# A minibinder for a rosid D-isomer specific 2-hydroxyacid dehydrogenase catalytic domain-containing protein

Target sequence: MAKPVSIEVWNPNGKYRVISTKPMPGTRWINLLIEQDCRVEICTEKKTILSVEDIISLIGNKCDGVIGQLTEDWGETLFAALSRAGGKAFSNMAVGYNNVDVNAANKYGVAVGNTPVSFTFPLSCK

Starting binder: NDEEEMSEEEKLMEVLAIMSALELLYMLKNGKPPSPREIIDMALEYMKDDEEAREMLEEMKKMVS

All structures and outcomes here are computed, and no experiment backs what is said about binding.

## Around target residues 113 to 116

What happens when the starting binder, our first template, takes I18->V + E23->T + P33->A + P36->E? Its I18 lies against target R28, W29 and L32, E23 hydrogen-bonds to target S91, N114 and T115, and the prolines touch target N114 and P116 respectively. Predicted stability stays about level, so the template stands. The shorter V18 gives up target L32, and T23 simply rests on target G113, which suggests that the glutamate's hydrogen bonds are dispensable.

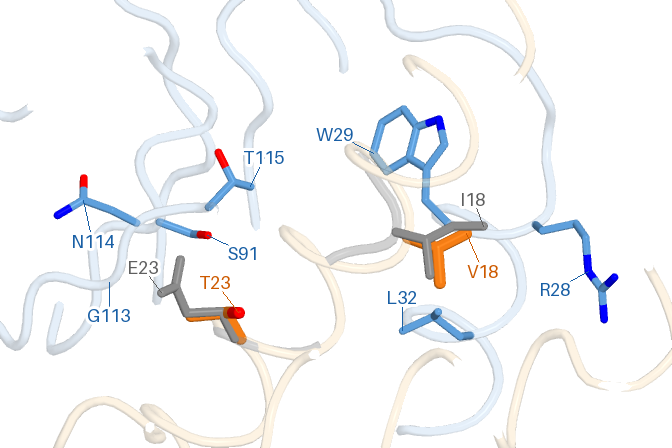
E23->T and I18->V near target R28, W29, S91 and T115, with old side chains gray, new ones orange and target residues blue. Only one of the repeated predictions is pictured each time, with dashes for its possible hydrogen bonds; the discussion ignores those that don't recur across predictions.

How about P33->F + M56->I + M60->V? Binder P33 touches target N114, M56 grazes target L123, and M60 lies on target F119. This variant is predicted to destabilize the complex. F33 spreads over target A111 to G113, I56 has no lasting contact, and V60 trades target F119 for P116, V117 and F121. Binder M27 also loses target S91, so the new ring may disturb the packing beside it.

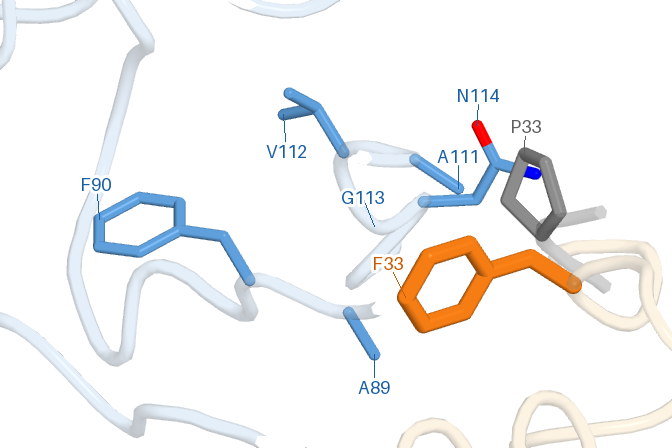
P33->F beside target A111, V112, G113 and N114.

What do you expect from M6->Q + E14->L + L16->V + E23->D? Binder M6 and E14 touch target P25, L16 skims target M93 and T120, and E23 holds its hydrogen bonds. The complex is predicted to be about as stable as before. Q6 lets go, L14 stays on target P25, and V16 meets target M93 and V117. D23 bonds only to target S91, another hint that reaching N114 and T115 from here matters little.

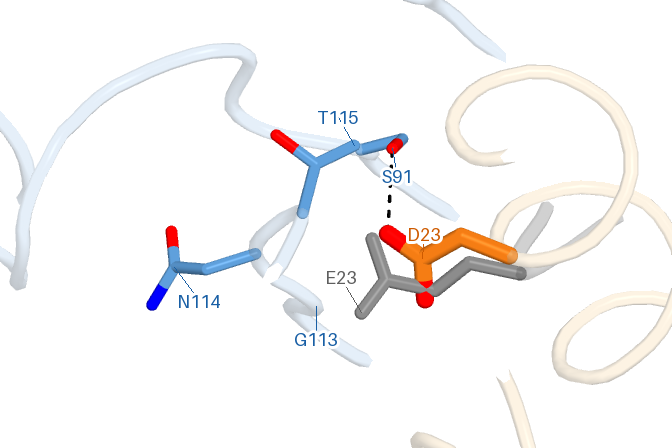
E23->D with target S91, G113, N114 and T115.

Now consider M19->D + L28->D + P36->D + D50->N: where does it leave the complex? In the template, M19 lies on target F119, L28 on target D64 and A89, and P36 on target P116, while D50 pairs with target R28. The prediction is a large destabilization. D36 keeps its contact, but the other new residues hardly reach the target. Likely costs include the lost salt bridge, the lost hydrophobic packing, and an acid at binder 28 placed near the target's own D64.

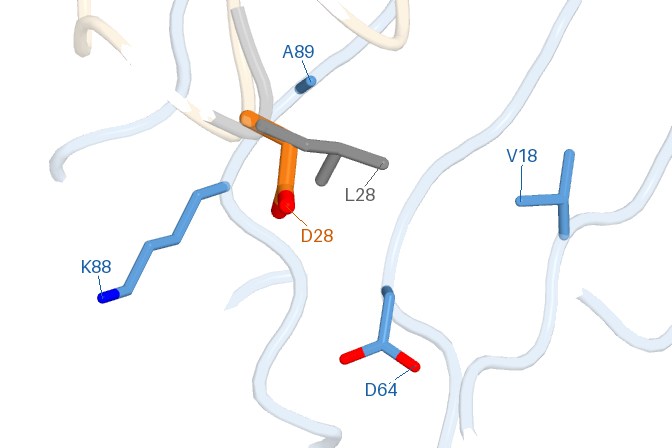
L28->D near target V18, D64, K88 and A89.

What does E10->D + E23->L + G31->V + P33->Q do? Binder E10 and G31 only brush target P25 and A111 respectively, E23 makes its hydrogen bonds, and P33 touches target N114. Together they are predicted to destabilize the complex. D10 and V31 remain peripheral, L23 lies on target G113 and N114, and Q33 gains a hydrogen bond to target Y97. Leucine may suit this backbone-lined spot poorly, or the binder's loop may need the flexibility of its glycine.

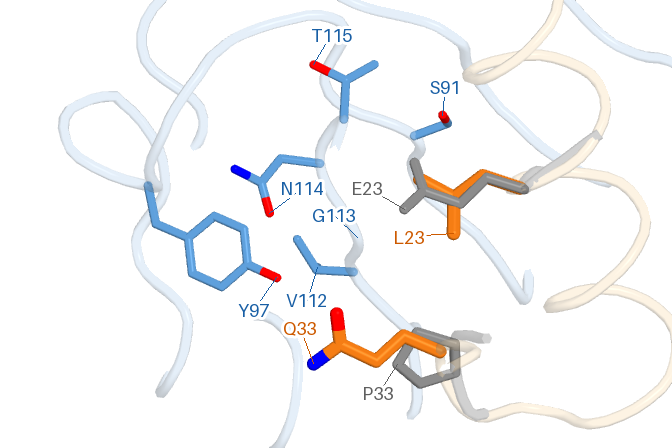
E23->L and P33->Q among target S91, Y97, G113 and N114.

## The face of target W29, L33 and M93

How does the first helix respond to L16->F + A21->F + L22->Q? L16 skims target M93 and T120, A21 sits against target W29, L32 and L33, and L22 touches target L32. The variant is predicted to destabilize the complex severely. F16 finds target F119, F21 reaches target I67, and Q22 stays on target L32. Meanwhile binder M19, I40 and V64 all lose target F119. A ring where only a methyl group sat may wedge the helix out of place.

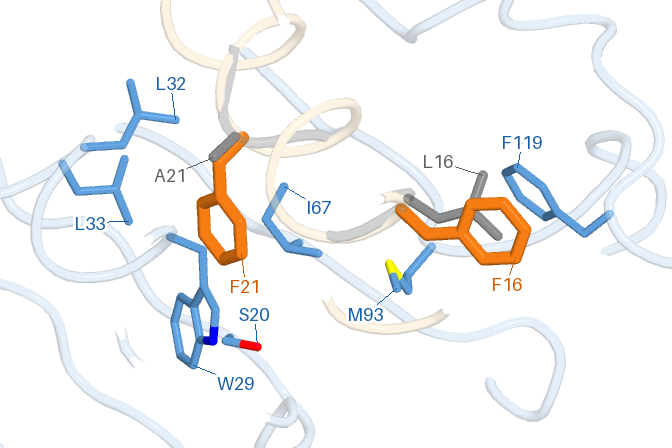
A21->F and L16->F with target W29, L33, I67 and F119.

And with L16->G + S20->V + A21->F + Y46->K? Besides the L16 and A21 contacts just described, binder S20 touches target M93 and bonds through its backbone to target S91, while Y46 lies on target R28 and L32. A steep fall in stability is predicted. G16 barely makes contact, V20 meets target I67, M93 and T115, and K46 pairs with target E35. F21 again extends to target I67, and binder A17 loses target M24 and W29. Crowding is plausible, though glycine could also weaken the helix.

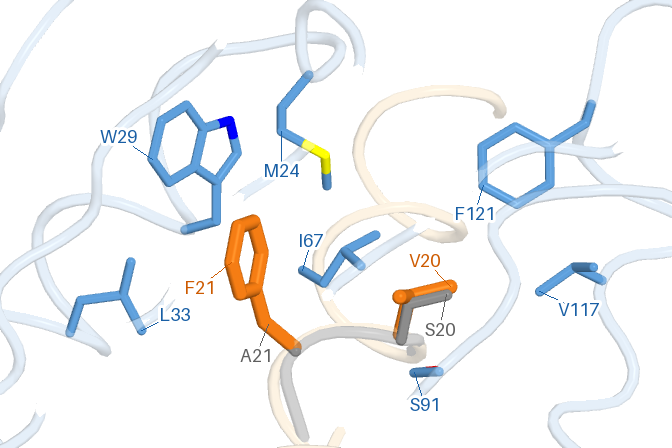
A21->F and S20->V near target M24, W29, I67 and S91.

What follows from E10->D + A17->Q + G31->A? Binder A17 nestles against target M24 and W29, whereas E10 and G31 just graze target P25 and A111. This set is predicted to destabilize the complex. Q17 keeps alanine's partners and adds target M93, D10 drifts free, and A31 stays marginal. The contacts offer no clear explanation, although a polar amide may be unwelcome among these hydrophobic side chains.

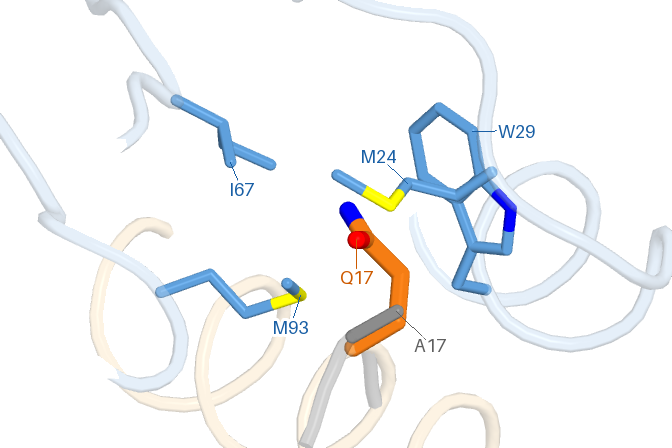
A17->Q with target M24, W29, I67 and M93.

Which way does L16->H + Y46->R + M63->E go? L16 hardly touches target M93 and T120, Y46 lies on target R28 and L32 and bonds to the R28 backbone, and M63 covers target S118, F119 and P122. This variant is predicted to stabilize the complex and becomes the template. H16 settles on target M93, E63 leaves the interface, and R46 keeps target L32 while forming a salt bridge with E35. That charge pairing may help, but K46 made it too in a much poorer variant, so it is no guarantee.

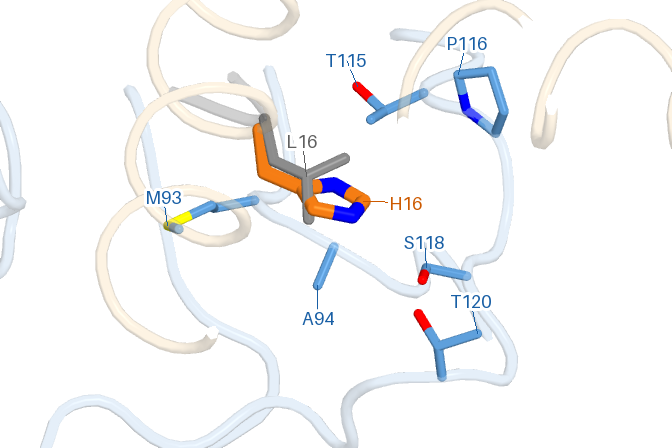
L16->H near target M93, A94, T115 and T120.

On this template, what is the effect of H16->M + P36->G + I39->V + M47->L? H16 rests on target M93, P36 and I39 both touch target N114 and P116, and M47 brushes target R28. Predicted stability hardly moves, and the template is kept. M16 contacts target M93, A94 and V117, L47 meets target R28, and G36 and V39 largely withdraw. Gains and losses may cancel, and histidine does not seem to be the only workable residue at binder 16.

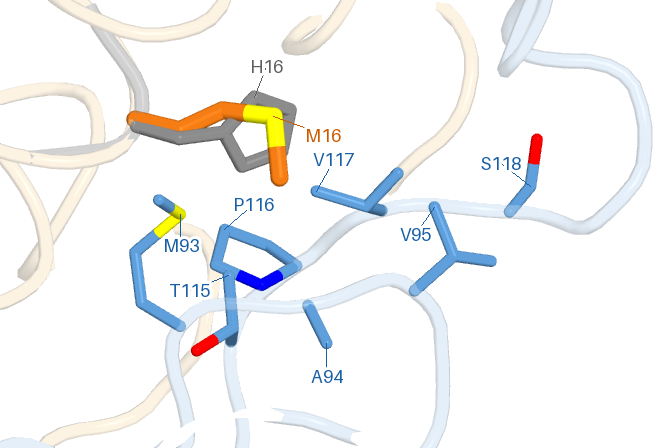
H16->M beside target M93, A94 and V117.

What about A17->D + S20->A + A21->L? Binder A17 touches target M24 and W29, S20 touches target I67 and bonds to S91, and A21 faces target W29 and L33. These changes are predicted to destabilize the complex greatly. D17 exchanges its partners for target M93, A20 has only a backbone bond to target S91, and L21 adds target L32, I67 and M93. Yet binder V18's predecessor in no way benefits: I18 loses target W29, and M13 loses target P25. Extra bulk and a partly buried charge could both unseat the helix.

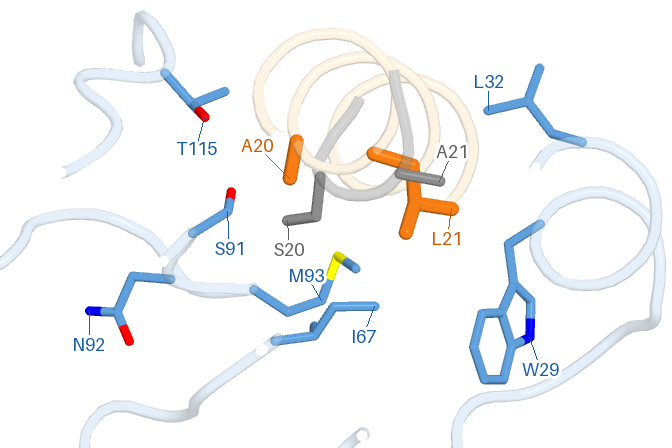
A21->L and S20->A among target W29, L32, I67, S91 and M93.

How does leucine fare in other company, in K11->R + A21->L + L25->N + I40->T? K11 has no lasting contact, A21 faces target W29 and L33, L25 touches target L33 and Q36, and I40 touches target P116. Again the model predicts a large destabilization. L21 reaches target I67, N25 loses target L33, and neither R11 nor T40 engages the target. Binder 21 looks short of room, although the polar replacements also remove hydrophobic packing.

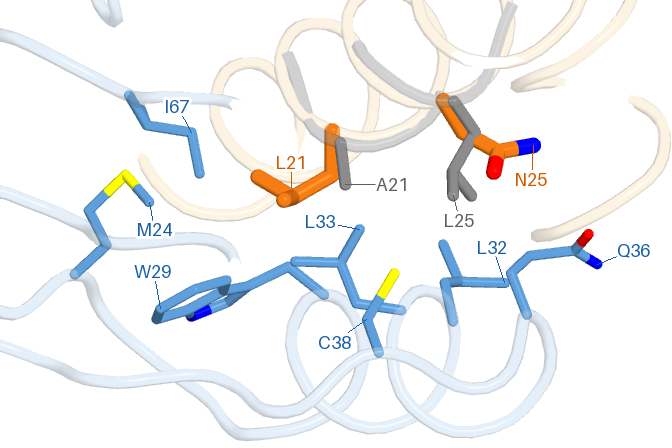
A21->L and L25->N with target W29, L33, Q36 and I67.

## From target P25 to the strands around A89

What would you guess for E10->I + I18->V + E23->S + I39->A? E10 grazes target P25, I18 lies on target R28, W29 and L32, E23 bonds to target S91, N114 and T115, and I39 touches target N114 and P116. The combination is predicted to stabilize the complex, and it is carried forward as the template. I10 now lies on target P25, V18 keeps target R28 and W29, A39 keeps target P116, and S23 barely meets target S91. Binder H16 gains a hydrogen bond to target T115. Better cover of the proline may help, as may removing a charge that is costly to bury, but their shares cannot be separated.

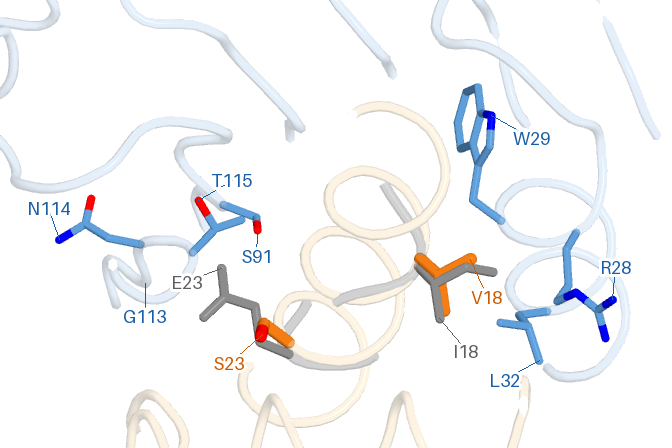
E23->S and I18->V near target R28, W29, S91 and T115.

Where does E14->W + M27->W + R46->Q + M60->S lead? E14 touches target P25 and G26, M27 spans target A89, S91 and A111 to G113, R46 pairs with target E35, and M60 lies on target F119. A major destabilization is predicted. W14 meets target P25 and R28, Q46 loses the salt bridge, and S60 moves to target V117. W27 bonds to the target's K88 backbone but abandons S91, A111 and G113. A rigid indole probably follows these strands less well than a flexible methionine.

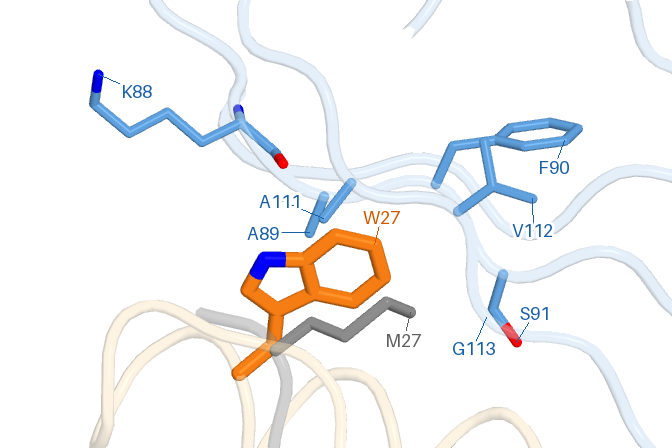
M27->W against target K88, A89, F90 and V112.

What comes of L24->I + K32->R + E55->R? Binder L24 sits among target V18, G65, I67 and A89 to S91, K32 brushes target A111, and E55 has no lasting contact. The predicted stability is essentially unchanged, so the template remains. I24 keeps leucine's partners, and both arginines stay peripheral. The pocket apparently accepts either hydrophobic side chain of this size.

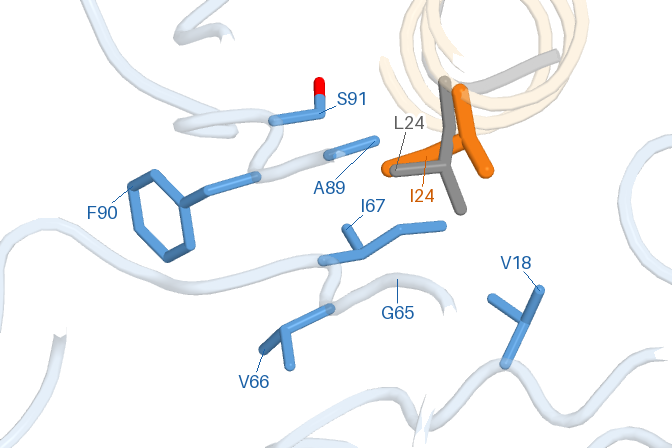
L24->I among target V18, G65, I67, A89, F90 and S91.

## The target helix from R28 to Q36

How do you rate V18->Q + A21->E + L25->M + E59->D? Binder V18 touches target R28 and W29, A21 target W29 and L33, and L25 target L33 and Q36, while E59 stays clear. This variant is predicted to destabilize the complex sharply. The new residues keep those partners, and Q18 even bonds to the target's W29 backbone. However, E21 puts a charge against hydrophobic side chains, which may be why binder I10 slips off target P25, and E9 and L12 off target F121.

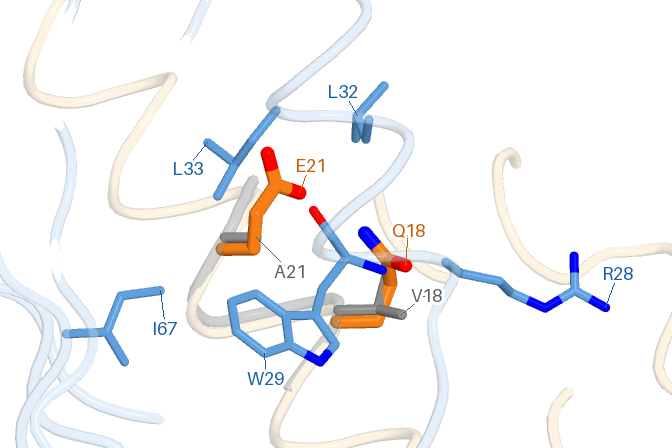
V18->Q and A21->E with target R28, W29, L32 and L33.

And what of E14->R + L25->F + P36->K + M56->L? E14 touches target P25 and G26, L25 target L33 and Q36, and P36 target P116, while M56 skims target F119. The prediction is that they destabilize the complex. R14 keeps only target P25, K36 stays on target P116, and L56 has no steady partner. F25 leaves target L33 for Y16 and C38 while still touching Q36, so the ring may be too large for leucine's seat.

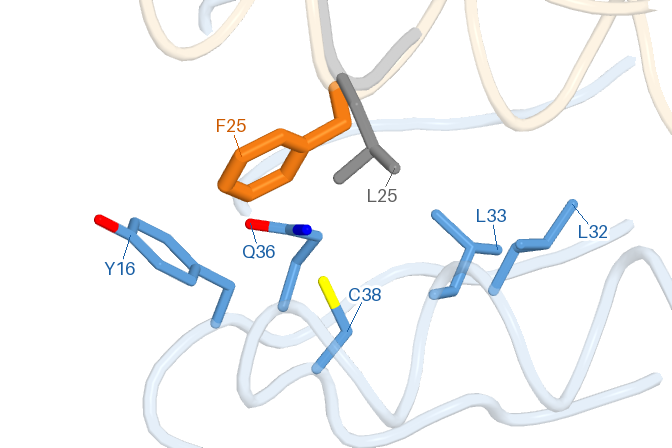
L25->F near target Y16, L33, Q36 and C38.

## What the target asks of a binder

The best design overall carries E10->I + L16->H + I18->V + E23->S + I39->A + Y46->R + M63->E. It is predicted to form a more stable complex than the starting binder, with a confidently modelled interface.

Its sequence: NDEEEMSEEIKLMEVHAVMSALSLLYMLKNGKPPSPREAIDMALERMKDDEEAREMLEEMKKEVS

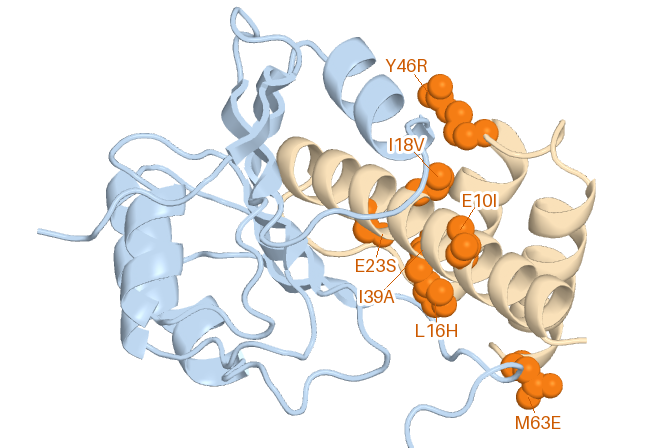
The whole final complex, with the target pale blue, the binder pale orange and side chains that differ from the start as orange spheres.

The predictions favor a first helix that lies close to the target, with alanine at binder 17 and 21 against target M24, W29 and L33. Every variant with a larger residue at 21 is far less stable in the model, though each carries other changes too. Farther along, they favor leucine or isoleucine at binder 24 in the pocket by target I67 and A89, leucine at 25 and 28, and flexible methionine at 27.

Around this core, the preferred binder has isoleucine at 10 on target P25, histidine or methionine at 16 on target M93, and serine at 20 beside target S91. A small polar residue suffices at binder 23. Arginine at 46 pairs with target E35, and methionine at 60 covers target F119.

The predictions argue against bulk or charge at binder 17 and 21, aromatic rings at 25 and 27, and acids in place of the hydrophobic residues at 19 and 28. On this target, an added contact or hydrogen bond seems to be worth little if the helix no longer sits snugly.